# Side-chain changes in a minibinder against a thioredoxin domain-containing protein

The target is a thioredoxin domain-containing protein from Prevotellaceae.

Target sequence: MKRKFVFLIFTYLVLASCTNSQVNTRERQIRFPKYEKFVCLGKEIPSANLKKTSMKIVMYADSTGCTGCKLQLDMWKFYIDDVRKVSNGRVSFLFYLQPRSIKELKYLLESEEFDYPVCIDIKGRFAKLNNLNGDYVCLLDKDNRIVLEGHPLQSARIKKKYFDKISQYK

Starting binder sequence: PPRKKNEEDLEVLREALDAYARLLDLEEEGEGSSEEARRDREVLERAREHFRRRFGMSREEFDRDMRQRFPRRR

Modelled complex:
């Protein structure tokens, strides 16, 4: 009797450990900084307005590498329009940009006429909150659960997955 | 001051970047010799010629711009 009881307790602990790990990975939610400011061409935009939609695409860019090259602001402008047409406004974009130079980032946003709200995340709070080790893009459902990961502008396959998922979601 | 991209230039750039991303995917899948990959290379060649004519952009400058936009996938 005691040997069987000890075996069941050991089995339960092992299964619970594995189950918890798998559950946490599959149910991972994105957390947002408590005090975040979104700006569009110098005008503050309430973050609540960006978070009302049923799905969200999050784009985080860290301070490494060639900022102008990796941001691809011209491509994001096209992609926002494409997603707007497919989703009928049900998808918003949350840009968290950690600059090496605020002056350089503001210049890039202005020169590209990037007319979508961005959060200039100087301290990298978004990455710290979400345990990110570099640039990151994901698609969120209404509860901010990660339903897809990957950069839709860097892989045609990932871009198709994003469109397919957005088209299914209501 | 550098010449600004008009709407046609932006559409050519968009098409080229989409083709480049598809080509990277195809090459990773072992489909770099496929008909699809051939068509994507043709799109890139047309874009190279367009930007050469419009902006005097060399082949190396164009190819560098493509590579820099895909830092993890070269």
């Amino acid at each position: 009797m005691k040997r069987k009881f000890v075996f069941l307790i050991f089995t339960y602990l092992v299964l619970a450990s594995c189950t918890n790990s798998q559950v946490n990975t599959r149910e991972r939610q994105i957390r947002f900084p408590k005090y975040e400011k979104f700006v569009c061409l110098g005008k503050e935009i309430p973050s609540a307005n960006l978070k009302k939609t049923s799905m969200k695409i999050v784009m985080y860019a860290d301070s490494t590498g060639c900022t102008g090259c990796k941001l691809q602001l011209d491509m994001w402008k096209f992609y926002i329009d494409d997603v707007r047409k497919v989703s009928n406004g049900r998808v918003s974009f949350l840009f968290y940009l950690q600059p090496r130079s605020i002056k350089e980032l503001k210049y890039l946003l202005e020169s590209e006429e990037f007319d979508y709200p961005v959060c200039i995340d100087i301290k990298g709070r978004f990455a710290k909150l979400n345990n990110l080790n570099g640039d990151y893009v994901c698609l969120l459902d209404k509860d901010n659960r990660i339903v897809l990961e990957g950069h839709p502008l860097q892989s045609a396959r990932i871009k198709k997955k994003y469109f397919d998922k957005i088209s299914q979601y209501k | 001051p550098p010449r600004k991209k008009n709407e046609e230039d932006l559409e050519v750039l968009r098409e080229a970047l989409d083709a480049y991303a598809r080509l990277l995917d195809l090459e990773e899948e072992g489909e770099g010799s496929s008909e699809e990959a051939r068509r994507d290379r043709e799109v890139l060649e047309r874009a190279r010629e367009h930007f050469r004519r419009r902006f005097g952009m060399s082949r190396e400058e164009f190819d560098r711009d493509m590579r820099q936009r895909f830092p993890r996938r070269r």

All structures and binding outcomes described here are computational predictions, and none comes from an assay.

## Helix 1 and its supporting contacts

The first variant changes arginine 14 to tyrosine, aspartate 25 to isoleucine and glutamine 68 to isoleucine. In the starting binder, our initial template, Arg14 lies against target Phe78 and pairs with target Asp82, Asp25 hydrogen-bonds to target Ser155 and the Ala156–Arg157 backbone, and Gln68 contacts target Cys69. Our calculations indicate that these changes strongly disfavor complex formation. No reliable pose emerges, so lost polar pairing is only a possible explanation.

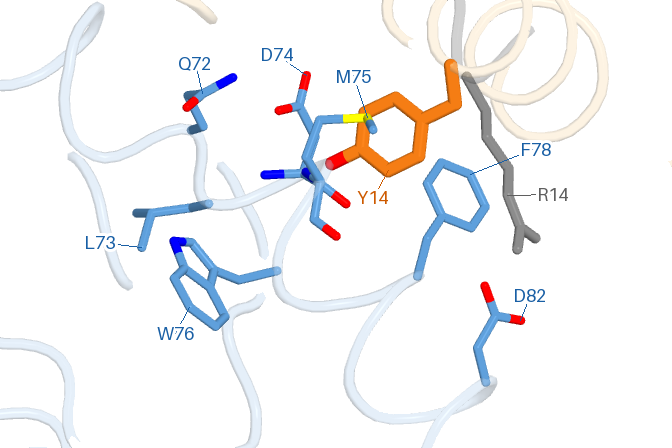
Arginine 14 to tyrosine, overlaid on the template pose near target Phe78 and Asp82, with the old side chain gray, the new orange and target residues blue. In every panel, a dashed line is a polar contact in that particular model; the text follows the consensus of the predictions, so the two can differ.

The next change is alanine 21 to methionine, at a helix 1 position that only grazes target Ala156. Its computed effect on binding is favorable, and this variant becomes the template. Met21 lies along target Leu153, Gln154, Ser155 and Ala156, while binder Phe70 gains contact with target Met75. The long, flexible side chain probably fills space that alanine leaves empty.

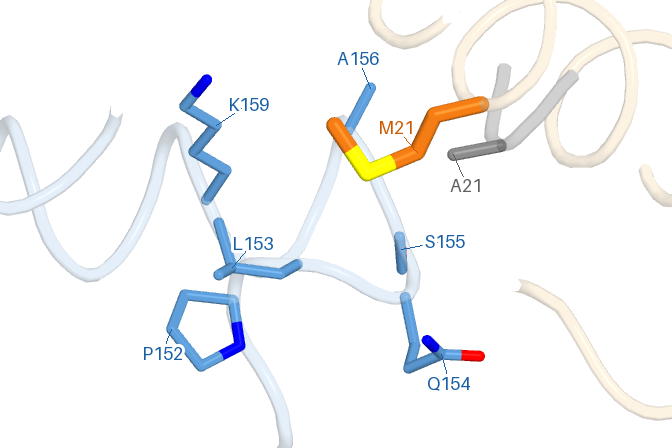
Alanine 21 to methionine, beside target residues Pro152 to Ala156.

Another variant combines aspartate 18 to leucine, methionine 21 to phenylalanine and proline 71 to threonine. Binder Asp18 forms a salt bridge with target Lys159, Met21 covers target Leu153 to Ala156, and Pro71 brushes target Gln154. In this binder, the combination is predicted to reduce binding sharply. Without a dependable pose, the lost charge and the rigid ring remain untested explanations.

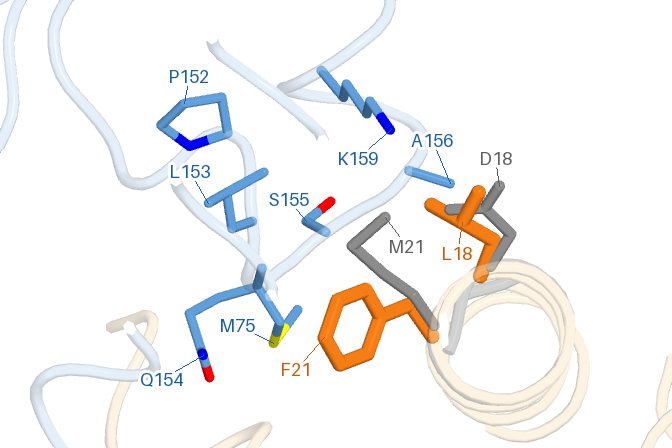
Methionine 21 to phenylalanine and aspartate 18 to leucine, overlaid on the template pose near target Leu153, Ala156 and Lys159.

## The terminal loops and adjoining helices

In the binder's N-terminal loop, lysine 4 to tyrosine replaces a residue that pairs with target Glu113. Predicted binding stays about level, and the template is kept. Tyr4 makes no lasting contact, but binder Lys5 takes over the salt bridge, which may offset the loss.

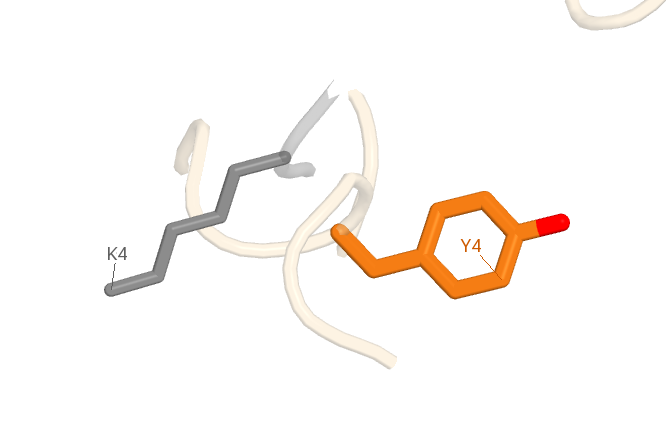
Lysine 4 to tyrosine, with the template overlaid on the new pose and no target residue close enough to draw.

Leucine 10 to valine comes together with proline 71 to serine. Binder Leu10 rests on target Phe78, while Pro71, in the C-terminal loop, scarcely reaches target Gln154. The modelled effect is favorable for binding, and both changes enter the template. Both positions keep their contacts, but binder Arg72 gains a salt bridge with target Asp135, the binder's Arg73 backbone bonds to target Gln154, and binder Lys4 releases target Glu113. Removing proline may let the loop settle, although neither change is tested alone.

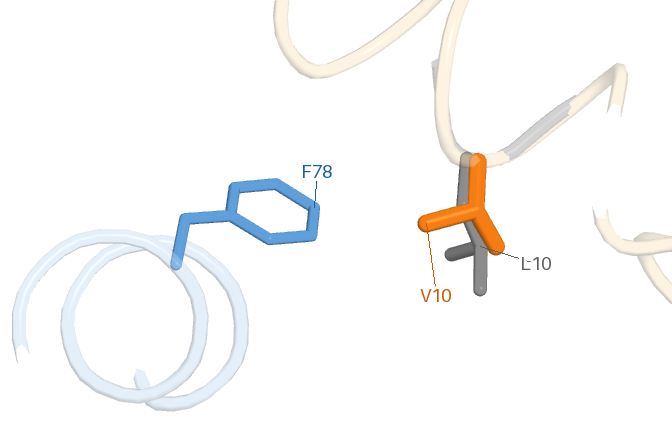
Leucine 10 to valine, beside target Phe78.

## The surface around target Asp74, Met75 and Phe78

The next variant changes leucine 17 to isoleucine, arginine 69 to leucine and arginine 72 to glutamine. Binder Leu17 touches target Met75 and Phe78. Arg69, on helix 3, pairs with target Asp74 and contacts target Gln72, Met75 and Gln154, while Arg72 engages target Lys70 and Asp135. The calculations indicate that this set strongly disfavors complex formation. Ile17 retains only target Met75, and both salt bridges disappear, although the new glutamine hydrogen-bonds to target Asp135 and His151. The lost charge pairs are a plausible cause.

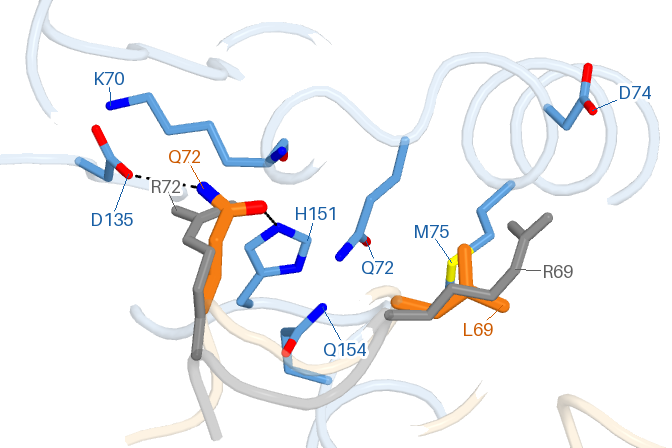
Arginine 72 to glutamine and arginine 69 to leucine, with target Asp74, Met75, Asp135 and His151.

Arginine 14 to lysine, leucine 17 to lysine and arginine 73 to threonine are then combined. In the template, Arg14 meets target Phe78 and Asp82, Leu17 covers target Met75 and Phe78, and Arg73 hydrogen-bonds with target Gln154. The computed effect on binding is highly unfavorable. Lys14 keeps both partners and Lys17 pairs with target Asp74, but Thr73 disengages and binder Arg72 loses target Asp135. A new salt bridge apparently cannot make up for a loosened loop, a charge beside nonpolar surface, or both.

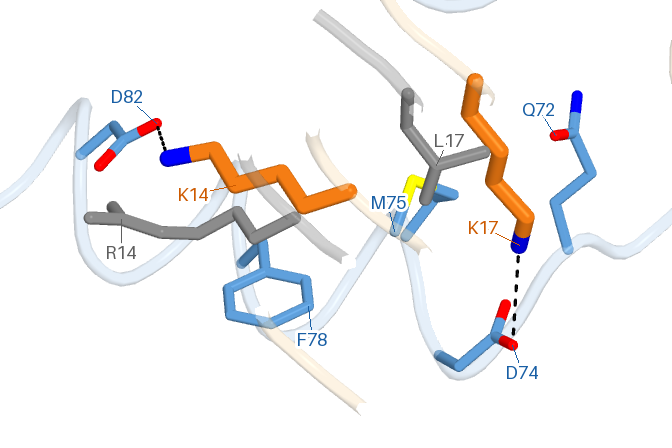
Arginine 14 to lysine and leucine 17 to lysine, with target Asp74, Met75, Phe78 and Asp82.

Arginine 69 to leucine, made alone, replaces the side chain that pairs with target Asp74, bonds to target Gln72 and leans on target Met75. In this binder, the change is predicted to reduce binding greatly. The pose shifts: Leu69 still contacts target Gln72 and Gln154, while binder Lys5 and Leu13 now meet target Asp74. Arginine's combination of reach and positive charge therefore seems important here.

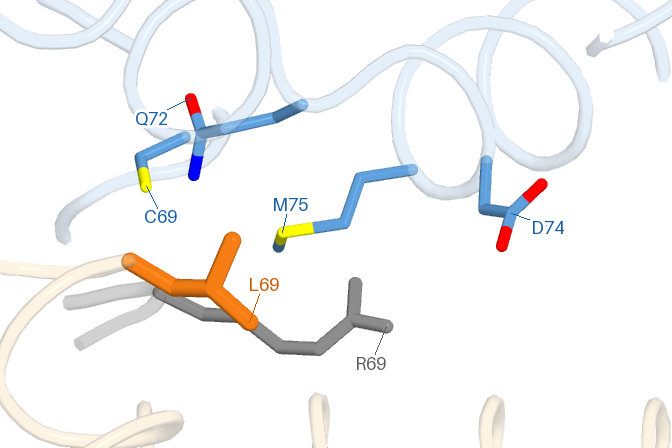
Arginine 69 to leucine, among target Cys69, Gln72, Asp74 and Met75.

A further variant changes arginine 14 to tyrosine, glutamate 28 to lysine and glutamine 68 to serine. Binder Arg14 engages target Phe78 and Asp82, whereas Glu28 and Gln68 only skim target Arg157 and Gln72, respectively. Given these changes, predicted binding drops steeply, and the binder cannot be placed reliably. Tyr14 cannot form a salt bridge and Lys28 might repel target Arg157, but their contributions cannot be separated.

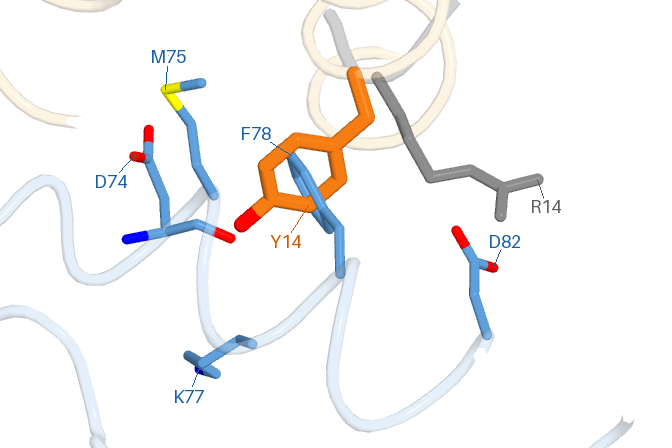
Arginine 14 to tyrosine, overlaid on the template pose near target Lys77, Phe78 and Asp82.

Leucine 17 to serine alters the helix 1 residue resting on target Met75 and Phe78. The modelled effect is unfavorable for binding. Ser17 touches only Met75, binder Asp18 loses target Lys159, and binder Arg69 leaves Met75, although binder Gln68 gains target Cys69. In this template, the small polar residue probably supports the surrounding packing less well.

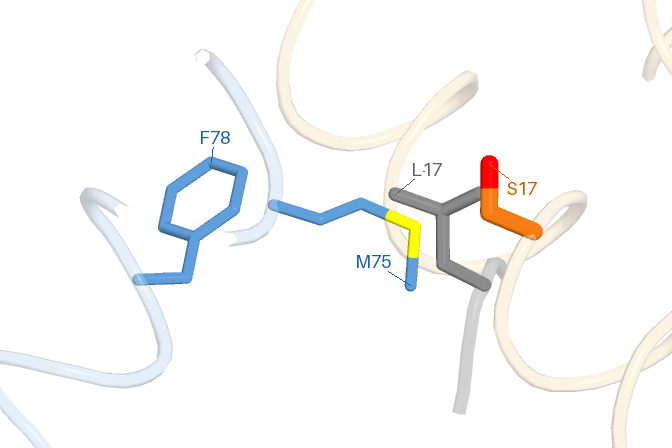
Leucine 17 to serine, beside target Met75 and Phe78.

## The length of helix 1 and the end of helix 3

Glutamate 29 to serine replaces a binder residue in marginal contact with target Arg157. Our calculations indicate that it is roughly neutral toward complex formation, and it is not retained. Ser29 has no persistent partner, suggesting that this peripheral position contributes little.

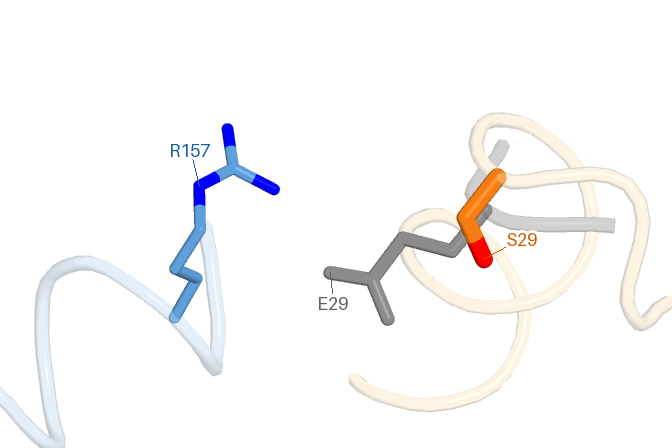
Glutamate 29 to serine, near target Arg157.

The next variant combines valine 10 to leucine, leucine 17 to serine and glutamate 61 to aspartate. Binder Val10 touches target Phe78, Leu17 touches target Met75 and Phe78, and Glu61, on helix 3, has no stable target partner. The computed effect on binding is favorable, and all three enter the template. Leu10 keeps Phe78, Ser17 keeps Met75, and Asp61 remains unengaged. Binder Leu13 and Arg14 move onto target Met75 as Arg69 and Phe70 leave it, and Gln68 gains target Cys69. A larger residue at position 10 may help the helix accommodate serine, but the contacts do not settle why the combination improves on Ser17 alone.

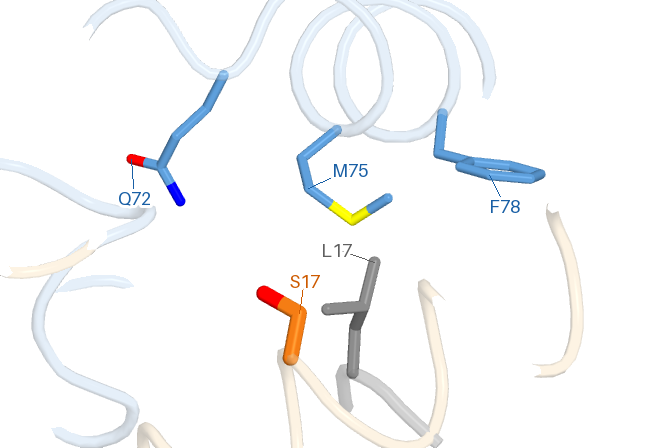
Leucine 17 to serine, with target Gln72, Met75 and Phe78.

Leucine 10 to arginine and phenylalanine 70 to tyrosine replace residues lying against target Phe78 and Gln154, respectively. In this binder, the pair is expected to reduce binding. Both new residues keep those partners, but packing is lost between binder Leu13 and target Met75, Arg72 and target Asp135, and Arg73 and target Gln154. Added polarity at either site may disturb its neighbors.

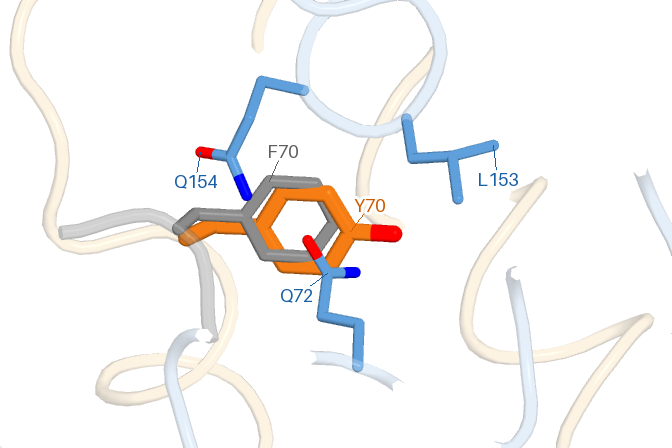
Phenylalanine 70 to tyrosine, near target Gln72, Leu153 and Gln154.

Glutamate 11 to alanine and phenylalanine 70 to lysine likewise replace residues touching target Phe78 and Gln154. Predicted binding stays about level, leaving the template unchanged. Ala11 loses contact, while the new lysine hydrogen-bonds to target Gln72 and the Leu153 backbone, and binder Lys5 pairs with target Asp74 and Glu112. These gains may balance the lost bonds from binder Arg69 to target Gln154 and from Arg72 to target Thr64.

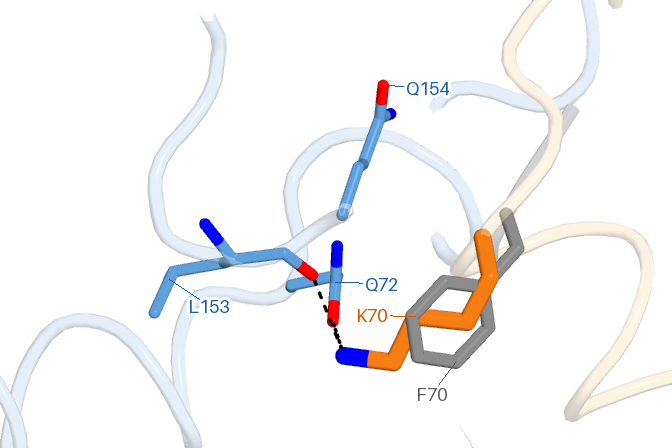
Phenylalanine 70 to lysine, near target Gln72, Leu153 and Gln154.

Leucine 13 to histidine is combined with aspartate 25 to glutamine and serine 71 to glutamate. Binder Leu13 rests on target Met75, Asp25 bonds along target Ser155 to Arg157 and pairs with that arginine, and Ser71 grazes target Lys70 and Gln154. The modelled effect is strongly unfavorable for binding, with no trustworthy pose. Disrupting the Asp25 network is a plausible but unisolated cause.

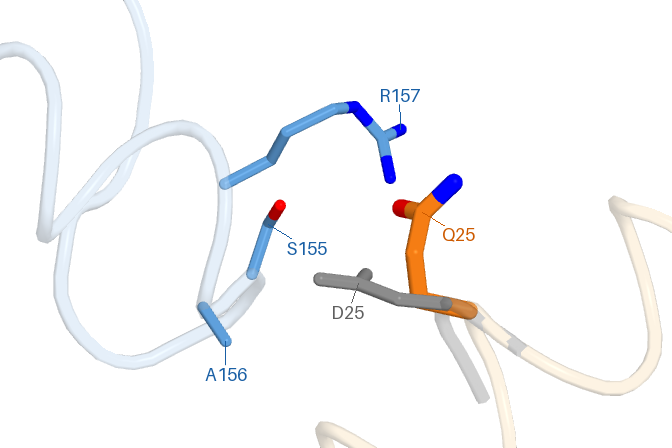
Aspartate 25 to glutamine, overlaid on the template pose near target Ser155, Ala156 and Arg157.

## The interface as a whole

The best design carries leucine 17 to serine, alanine 21 to methionine, glutamate 61 to aspartate and proline 71 to serine, and is predicted to bind far better than the starting binder.

Final sequence: PPRKKNEEDLEVLREASDAYMRLLDLEEEGEGSSEEARRDREVLERAREHFRRRFGMSREDFDRDMRQRFSRRR

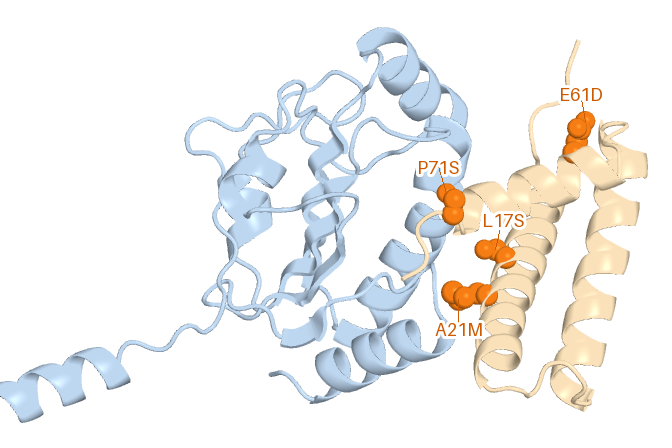
The final complex, with the target pale blue, the binder pale orange and side chains that differ from the start as orange spheres.

The predictions most clearly favor two binder residues, each tested alone: a flexible, nonpolar methionine at position 21 against target Leu153 to Ala156, and a long, positive arginine at position 69 reaching target Asp74.

Less directly, they favor covering target Met75 and Phe78 with binder Leu10, Leu13 and Arg14, and presenting the acidic Asp18 and Asp25 to target Lys159 and Ser155 to Arg157. In the binder's C-terminal loop, Ser71 accompanies Arg72 near target Thr64 and Asp135, and Arg73 at target Gln154. Binder positions 4 and 29 appear tolerant, and position 70 accepts lysine alongside Ala11.

The predictions argue against leucine at binder position 69, and against Ser17 without its accompanying changes. Replacing binder Arg14, Asp18 or Asp25 also warrants caution: every such variant is predicted to bind far worse, although each carries other changes too.